Point mutations in a nanobody against a Clostridium Imm33-like protein

The target was an Imm33-like domain-containing protein from Clostridium: MWVQLEQGILLNKLNLDGEMISFQDKIICTKGVLELDNIYLERNKQHEKGDSGWYIGPVDESIANNELEAYYAYQLIKIRPSIIQTLALPSGYMAIFNKDKVVAILDDNDIDI

The starting binder was this nanobody: QVQLQESGGGLVQAGGSLRLSCAASGSLTSDDVVGWYRQAPGKQREFVAISIGEGALYAGSVKGRFTISRDNAKNTVYLQMNSLEPEDTAVYYCNVLEDDVHYWGQGTQVTVSA

Here is the predicted structure of the unmutated complex.
């Protein structure tokens, strides 16, 4: 309920139709990424049911690794609730965070906030 | 308030290189998000590169060819552009995000001839 409100606020600011995810959808993360200040979220354009399409990686590629973890969306809400606002962005979008703040939102047309 | 001034644009042949500079009027810190964007005629502005902390992200079309960097002591942001293509022709804009406010430069023209 409150999750949809948070997502609606951002979508309205950007004048976008959302692409909703289920509470039980999976999100793929680089291992340890949720502890970092500077992260990016990227939503793959391919749409498979049960997969959100979201990947979370570190902005600093020097600390990136091939170890991936999957989280349910409800788990991420507990760990890092600030990302909830971006999870309904359409496929092909990227959101970049500094700590709990969205610092850029990008798409195929490179729209930023 | 931060004021930004880009320089280093110009005409270059395909395959060439340019380095853009963006001078900031205020102090840049590692917490500031700096970036480069570009706009070709008739197109929407597009993301080129963003730097925050010790990391950088690039648009897929420029990854491996462009490098963003900064010198906080000189309050300057750079974009090294290698292996330029005619499709890189655009006005390039520097952006700094400080305290939730985006600051933009006036832009510098880059033209890449075949």
């Amino acid at each position: 309920m409150w999750v949809q409100l948070e997502q609606g606020i951002l979508l309205n600011k950007l004048n976008l139709d959302g692409e909703m995810i289920s509470f039980q959808d999976k999100i793929i993360c680089t291992k340890g990424v949720l502890e970092l200040d500077n992260i990016y979220l990227e939503r793959n354009k391919q749409h498979e049911k049960g997969d959100s399409g979201w990947y979370i990686g570190p902005v600093d590629e020097s600390i990136a690794n091939n170890e991936l973890e999957a989280y349910y969306a409800y788990q991420l809400i507990k760990i890092r609730p600030s990302i909830i606002q971006t999870l309904a962005l359409p496929s092909g979008y990227m959101a970049i965070f500094n700590k709990d703040k969205v610092v850029a939102i990008l798409d195929d047309n490179d729209i930023d906030i | 308030q931060v004021q930004l001034q880009e320089s280093g644009g110009g005409l270059v042949q395909a395959g060439g290189s340019l380095r853009l500079s963006c001078a900031a009027s205020g102090s840049l810190t590692s917490d500031d998000v700096v970036g480069w964007y570009r706009q070709a005629p008739g197109k929407q502005r597009e993301f080129v590169a963003i730097s925050i902390g010790e990391g950088a992200l690039y648009a897929g079309s420029v990854k491996g060819r462009f490098t963003i960097s900064r010198d906080n002591a000189k309050n300057t942001v750079y974009l090294q552009m290698n292996s330029l293509e005619p499709e890189d022709t655009a006005v390039y804009y520097c952006n700094v995000l400080e305290d939730d406010v985006h600051y933009w430069g006036q832009g510098t023209q880059v033209t890449v001839s075949a």

Numbering runs sequentially along each chain, with no antibody scheme. At the starting site, binder I50, I52 and L57 in CDR2 covered a patch formed by target N38, Y40, V59, I96 and N98. Binder V33 and L97 lay against target V103, and binder F47 against target L106. Salt bridges joined binder K63 to target E61 and binder D100 to target K101.

All structures and binding outcomes here were computed, not measured. Each mutant was built on the best design so far, called the reference, and compared with it.

The first mutant was G53H+D100N. G53 in CDR2 only grazed target N38, while D100 in CDR3 paired with target K101. The predicted verdict was a badly impaired binder. No reliable bound structure emerged. Lost charge pairing or added bulk at 53 could have been responsible.

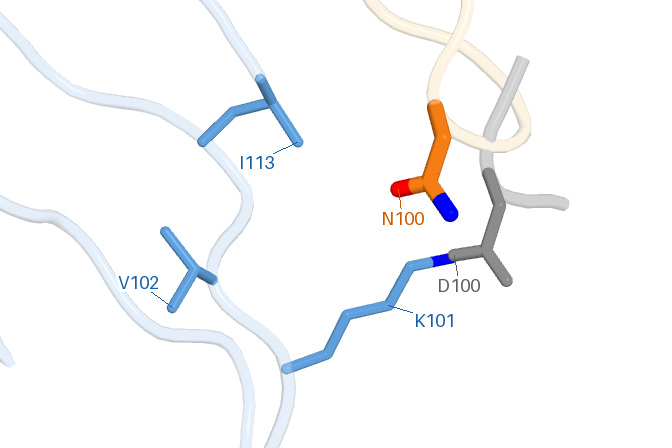
D100N with target K101, V102 and I113; in close-ups the old side chain is gray, the new one orange and target residues blue. In every panel, a dashed line is a polar contact in that particular model; the text counts only contacts that most of the models share.

G55S+L57G changed a CDR2 glycine that skimmed target V59 and D60, and the leucine resting on target Y40, V59 and I96. With both in place, predicted binding was much weaker than for the reference. The complex could not be modelled confidently. Stripping away the leucine's hydrophobic surface was a plausible cause, though G55S may have contributed.

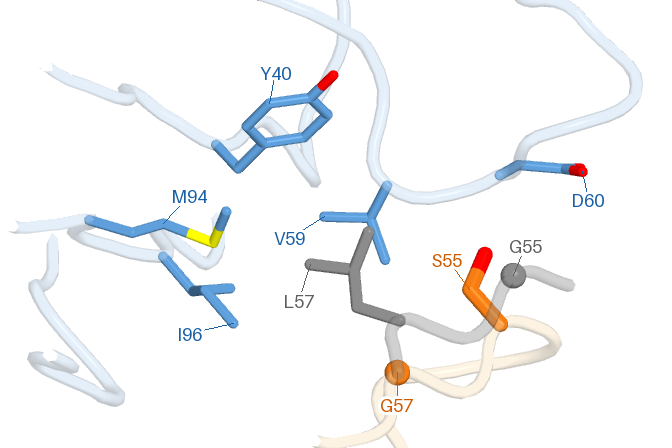
G55S+L57G with target Y40, V59, D60 and I96.

E54I replaced a CDR2 glutamate that made only glancing contact with target D60. This mutant was expected to bind far less strongly. Its position on the target was uncertain, and the old contact did not explain the loss. Perhaps this loop position preferred a polar side chain.

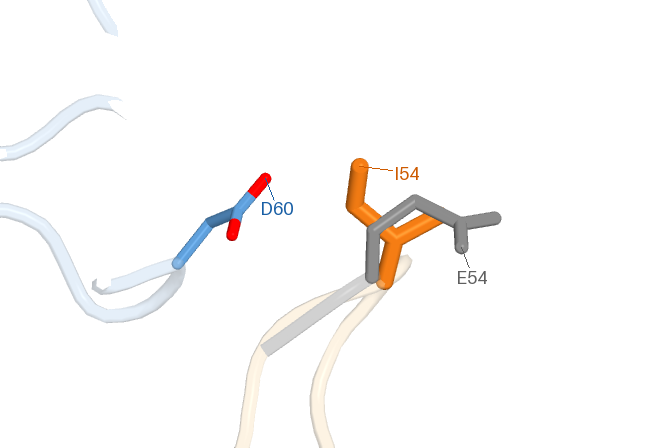
E54I with target D60.

G55L altered only the glycine beside target V59 and D60. The modelled interaction suffered, and no dependable binding arrangement was found. Glycine takes little room and allows unusual backbone angles, so leucine may have crowded the target or strained the loop.

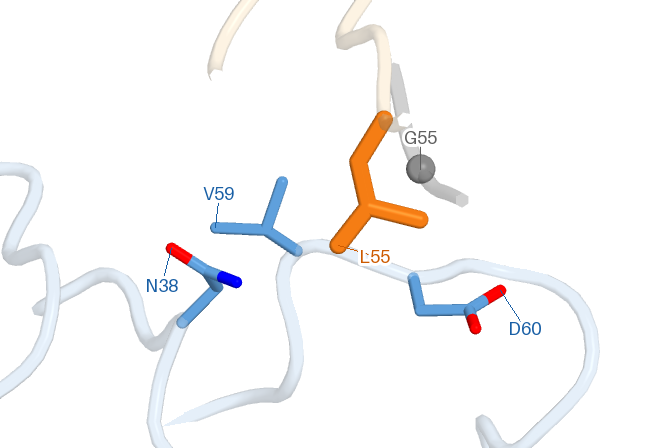
G55L with target N38, V59 and D60.

A56V+L57F enlarged two CDR2 residues: A56, which brushed target V59, and L57, on target Y40, V59 and I96. Predicted affinity declined steeply from the reference. The placement was again unreliable. The patch may have lacked room for one or both larger side chains.

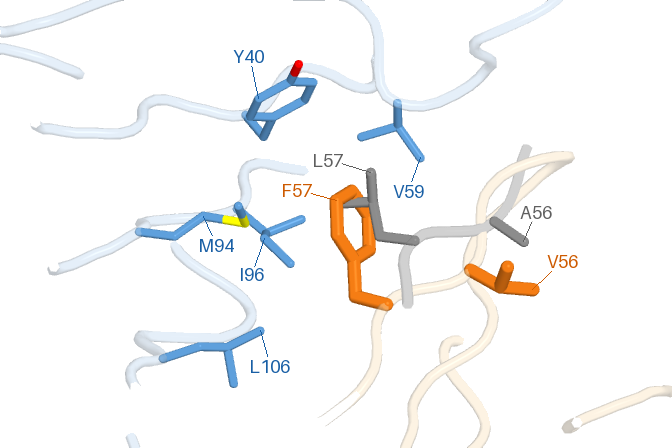
A56V+L57F with target Y40, V59, I96 and L106.

G53K put a long, positive side chain on the glycine near target N38. Much weaker binding was computed. There was no trustworthy structure to inspect, but as with G55, the loop may have needed glycine's small size or flexibility.

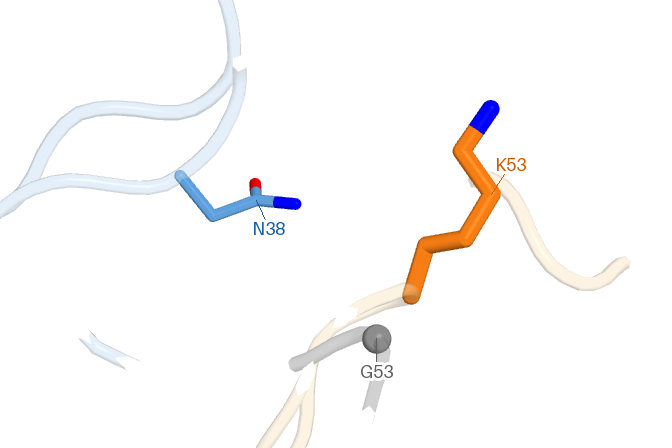
G53K with target N38.

I50E+L97V changed I50, which lay against target I96, and L97, against target V103. It came out as a severely impaired binder in the prediction, without a well-defined complex. Burying a charge against isoleucine is usually costly, but the shorter side chain at 97 could also have mattered.

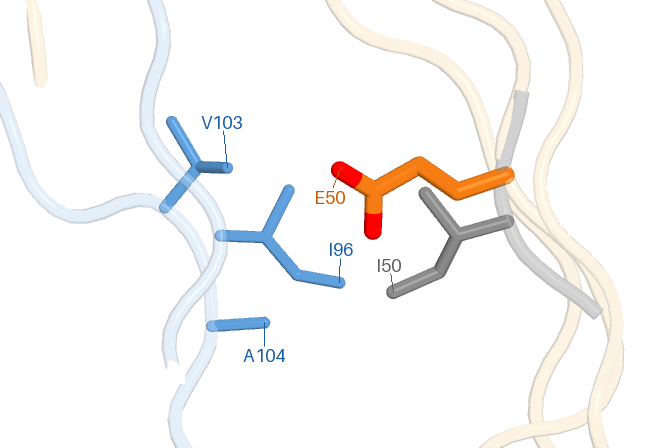
I50E with target I96, V103 and A104.

H102L replaced a CDR3 histidine that touched target I113 and hydrogen-bonded to its backbone. With leucine in place, predicted binding was stronger than for the reference. L102 itself made no consistent target contact, but binder Q44 now met target I111, and binder F47 formed a backbone-to-backbone hydrogen bond with target D110. Removing the histidine may have let the target's C-terminal tail settle along the nanobody framework. This became the reference.

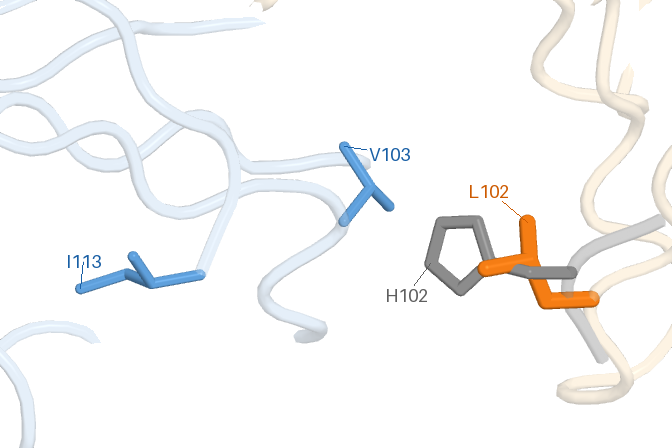
H102L with target V103 and I113.

L102K swapped that uncommitted leucine for lysine. The mutant was predicted to bind more strongly. K102 formed a salt bridge with target D112, and binder Y37 hydrogen-bonded to the same aspartate. Binder F47 also pressed against target D110, and binder I50 against target I96. A positive charge likely suited the acidic tail, and K102 was carried forward.

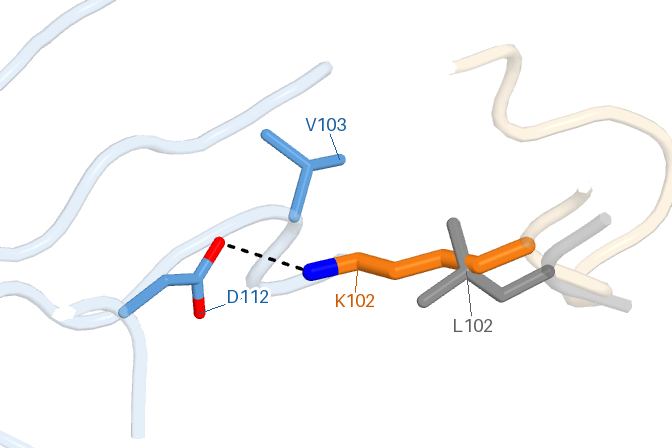
L102K with target V103 and D112.

D31S+V34L changed CDR1, where D31 was in marginal contact with target N98 and V34 had no lasting target contact. The modelled interaction was essentially unaffected. S31 and L34 engaged the target as little as their predecessors, which likely explained the tolerance. Neither mutation was kept.

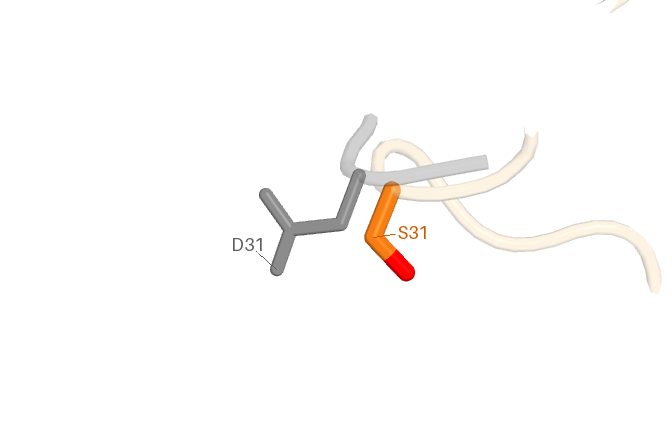
D31S, with no target residue close enough to be drawn.

I52V trimmed a CDR2 isoleucine that by now touched target N38, V59 and N98. Predicted affinity showed no real departure from the reference. Valine kept target N38 and N98 but lost V59, suggesting that this extra reach was dispensable. The reference retained I52.

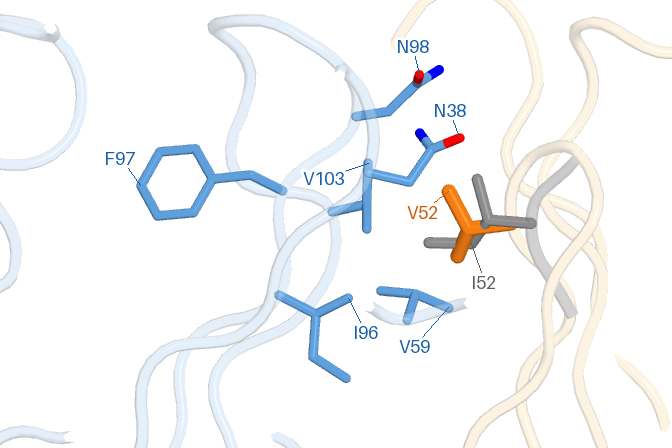
I52V with target N38, V59 and N98.

K102D reversed the charge of the lysine paired with target D112. Far weaker binding was computed. D102 found no stable partner, and the contacts of binder Y37, F47 and I50 gained with lysine disappeared. Since neutral leucine had been tolerated, repulsion from the acidic tail probably added to the loss of the salt bridge.

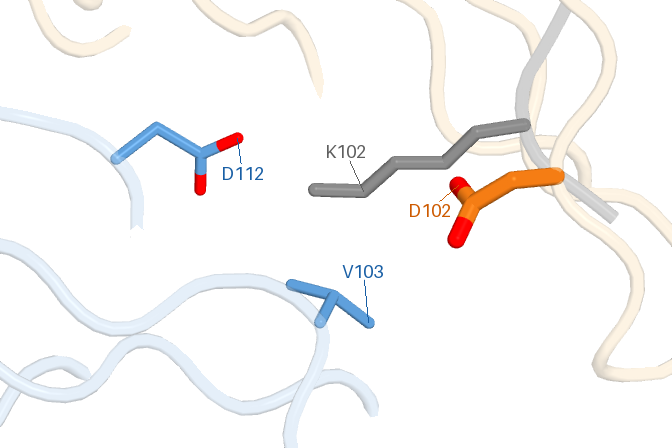
K102D with target V103 and D112.

A59G+L97I changed binder A59, which grazed target D110, and binder L97, on target V103. The predicted verdict was an improved binder. G59 and I97 kept those same partners, but the surroundings shifted. Binder R45 gained a salt bridge and a backbone-to-backbone hydrogen bond with target D112, and binder V33 reached target N98. Meanwhile, binder K102 and Y37 lost their polar bonds to target D112, and binder I50 came off target I96. The tail may have seated better on the framework, though neither mutation could be credited alone. Both entered the reference.

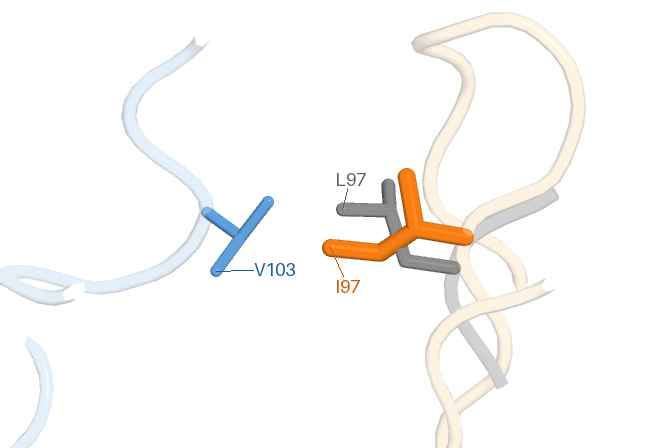
L97I with target V103.

I97W put tryptophan in place of the isoleucine on target V103. With it, predicted binding was weaker than for the reference. W97 still touched target V103, so the contacts offered no clear explanation. The large ring may simply have fitted less well.

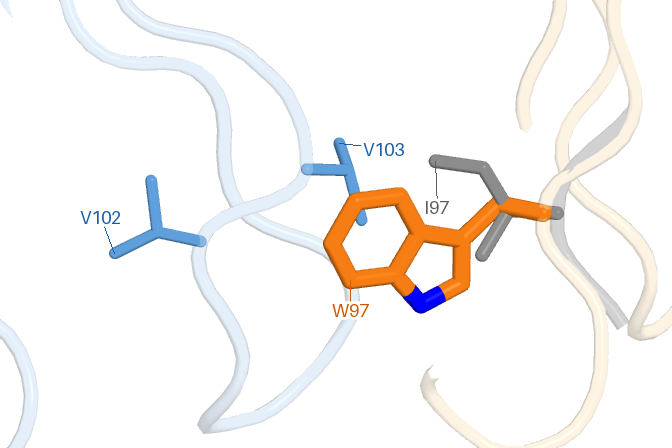
I97W with target V102 and V103.

G55N+I97M changed the glycine near target V59 and D60 and the isoleucine on target V103. This mutant was expected to bind much less strongly. N55 pressed against target V59 and D60, and M97 stayed on target V103. Binder I52 lost target V59, and the salt bridge to target D112 passed from binder R45 back to K102. Either mutation could have disturbed the fit, though G55L had already suggested that 55 disliked bulk.

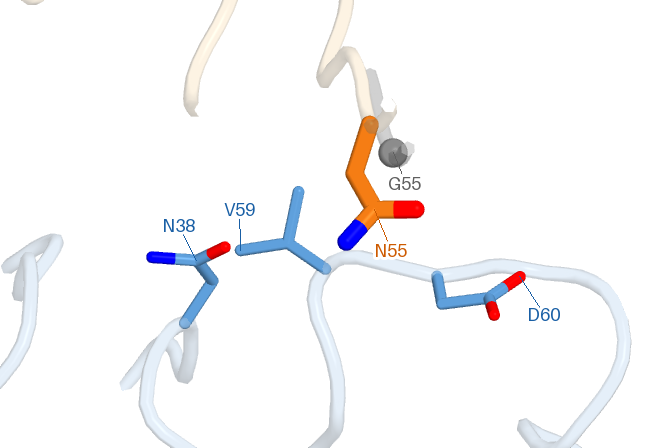
G55N with target N38, V59 and D60.

E54K+G55H altered the CDR2 pair lying loosely beside target D60, with G55 also near target V59. The modelled interaction suffered heavily. K54 made no persistent contact despite the nearby acid, while H55 leaned on target V59 and D60. As with N55, more contact did not bring better predicted binding, though both positions had been sensitive individually and either could have caused the drop.

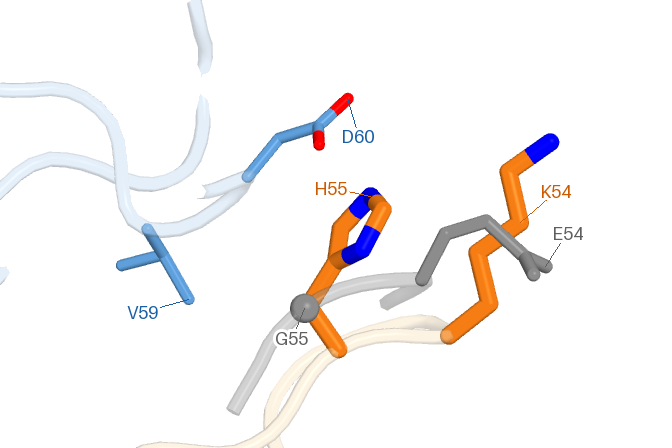
E54K+G55H with target V59 and D60.

V34L+I97L combined a change at binder V34, which did not engage the target, with a return to leucine against target V103. Predicted affinity fell far below the reference. L97 still touched target V103, but binder R45 lost both its salt bridge and its backbone bond to target D112, and binder K102 resumed its salt bridge. V34L had seemed harmless alongside D31S, which pointed toward I97L without isolating it.

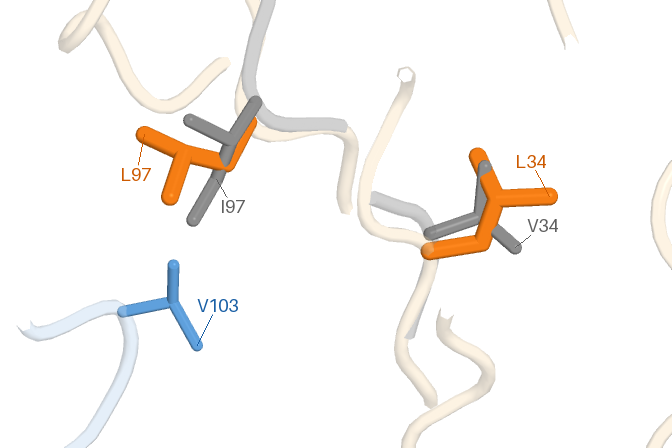
V34L+I97L with target V103.

The best design overall was A59G+L97I+H102K relative to the start. It was predicted to bind far better than the starting nanobody, with a confidently modelled interface.

Its sequence was: QVQLQESGGGLVQAGGSLRLSCAASGSLTSDDVVGWYRQAPGKQREFVAISIGEGALYGGSVKGRFTISRDNAKNTVYLQMNSLEPEDTAVYYCNVIEDDVKYWGQGTQVTVSA

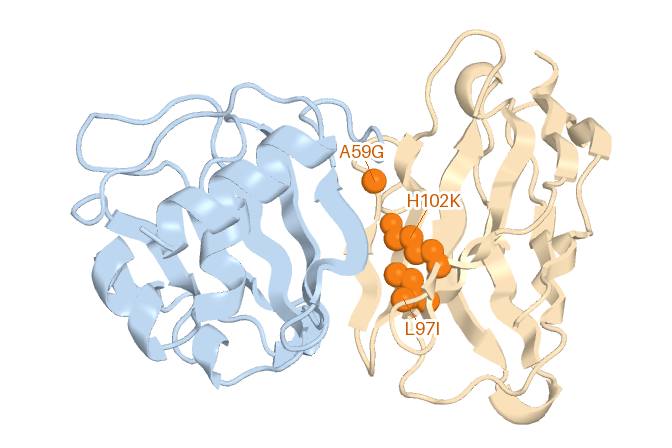
The final complex, with the target pale blue, the binder pale orange and side chains that differ from the start as orange spheres.

For this target, the predictions favored moderately sized aliphatic side chains on the hydrophobic patches. Binder L57 covered target Y40, V59 and I96, binder I52 lay on target N38, V59 and N98, and binder V33 and I97 shared target V103. Valine served equally well at 52, whereas isoleucine at 97 did better than tryptophan. Binder F47 supplied an aromatic contact with target L106.

They also favored a framework that held the target's acidic tail. Binder R45 and F47 made backbone bonds to target D112 and D110 respectively, supported by binder Y37, Q44, E46 and G60, and the R45 side chain supplied a positive charge. Lysine was the preferred residue at binder 102, although its own salt bridge was absent from the final model. Binder K63 and D100 complemented target E61 and K101 in both the starting and final designs.

The changes to avoid, by these predictions, were an acid at binder 102, a large ring at 97 and substitutions in the G53, E54 and G55 stretch of CDR2. Changes at I50, A56, L57 and D100 also looked risky, but those were only tried alongside other mutations.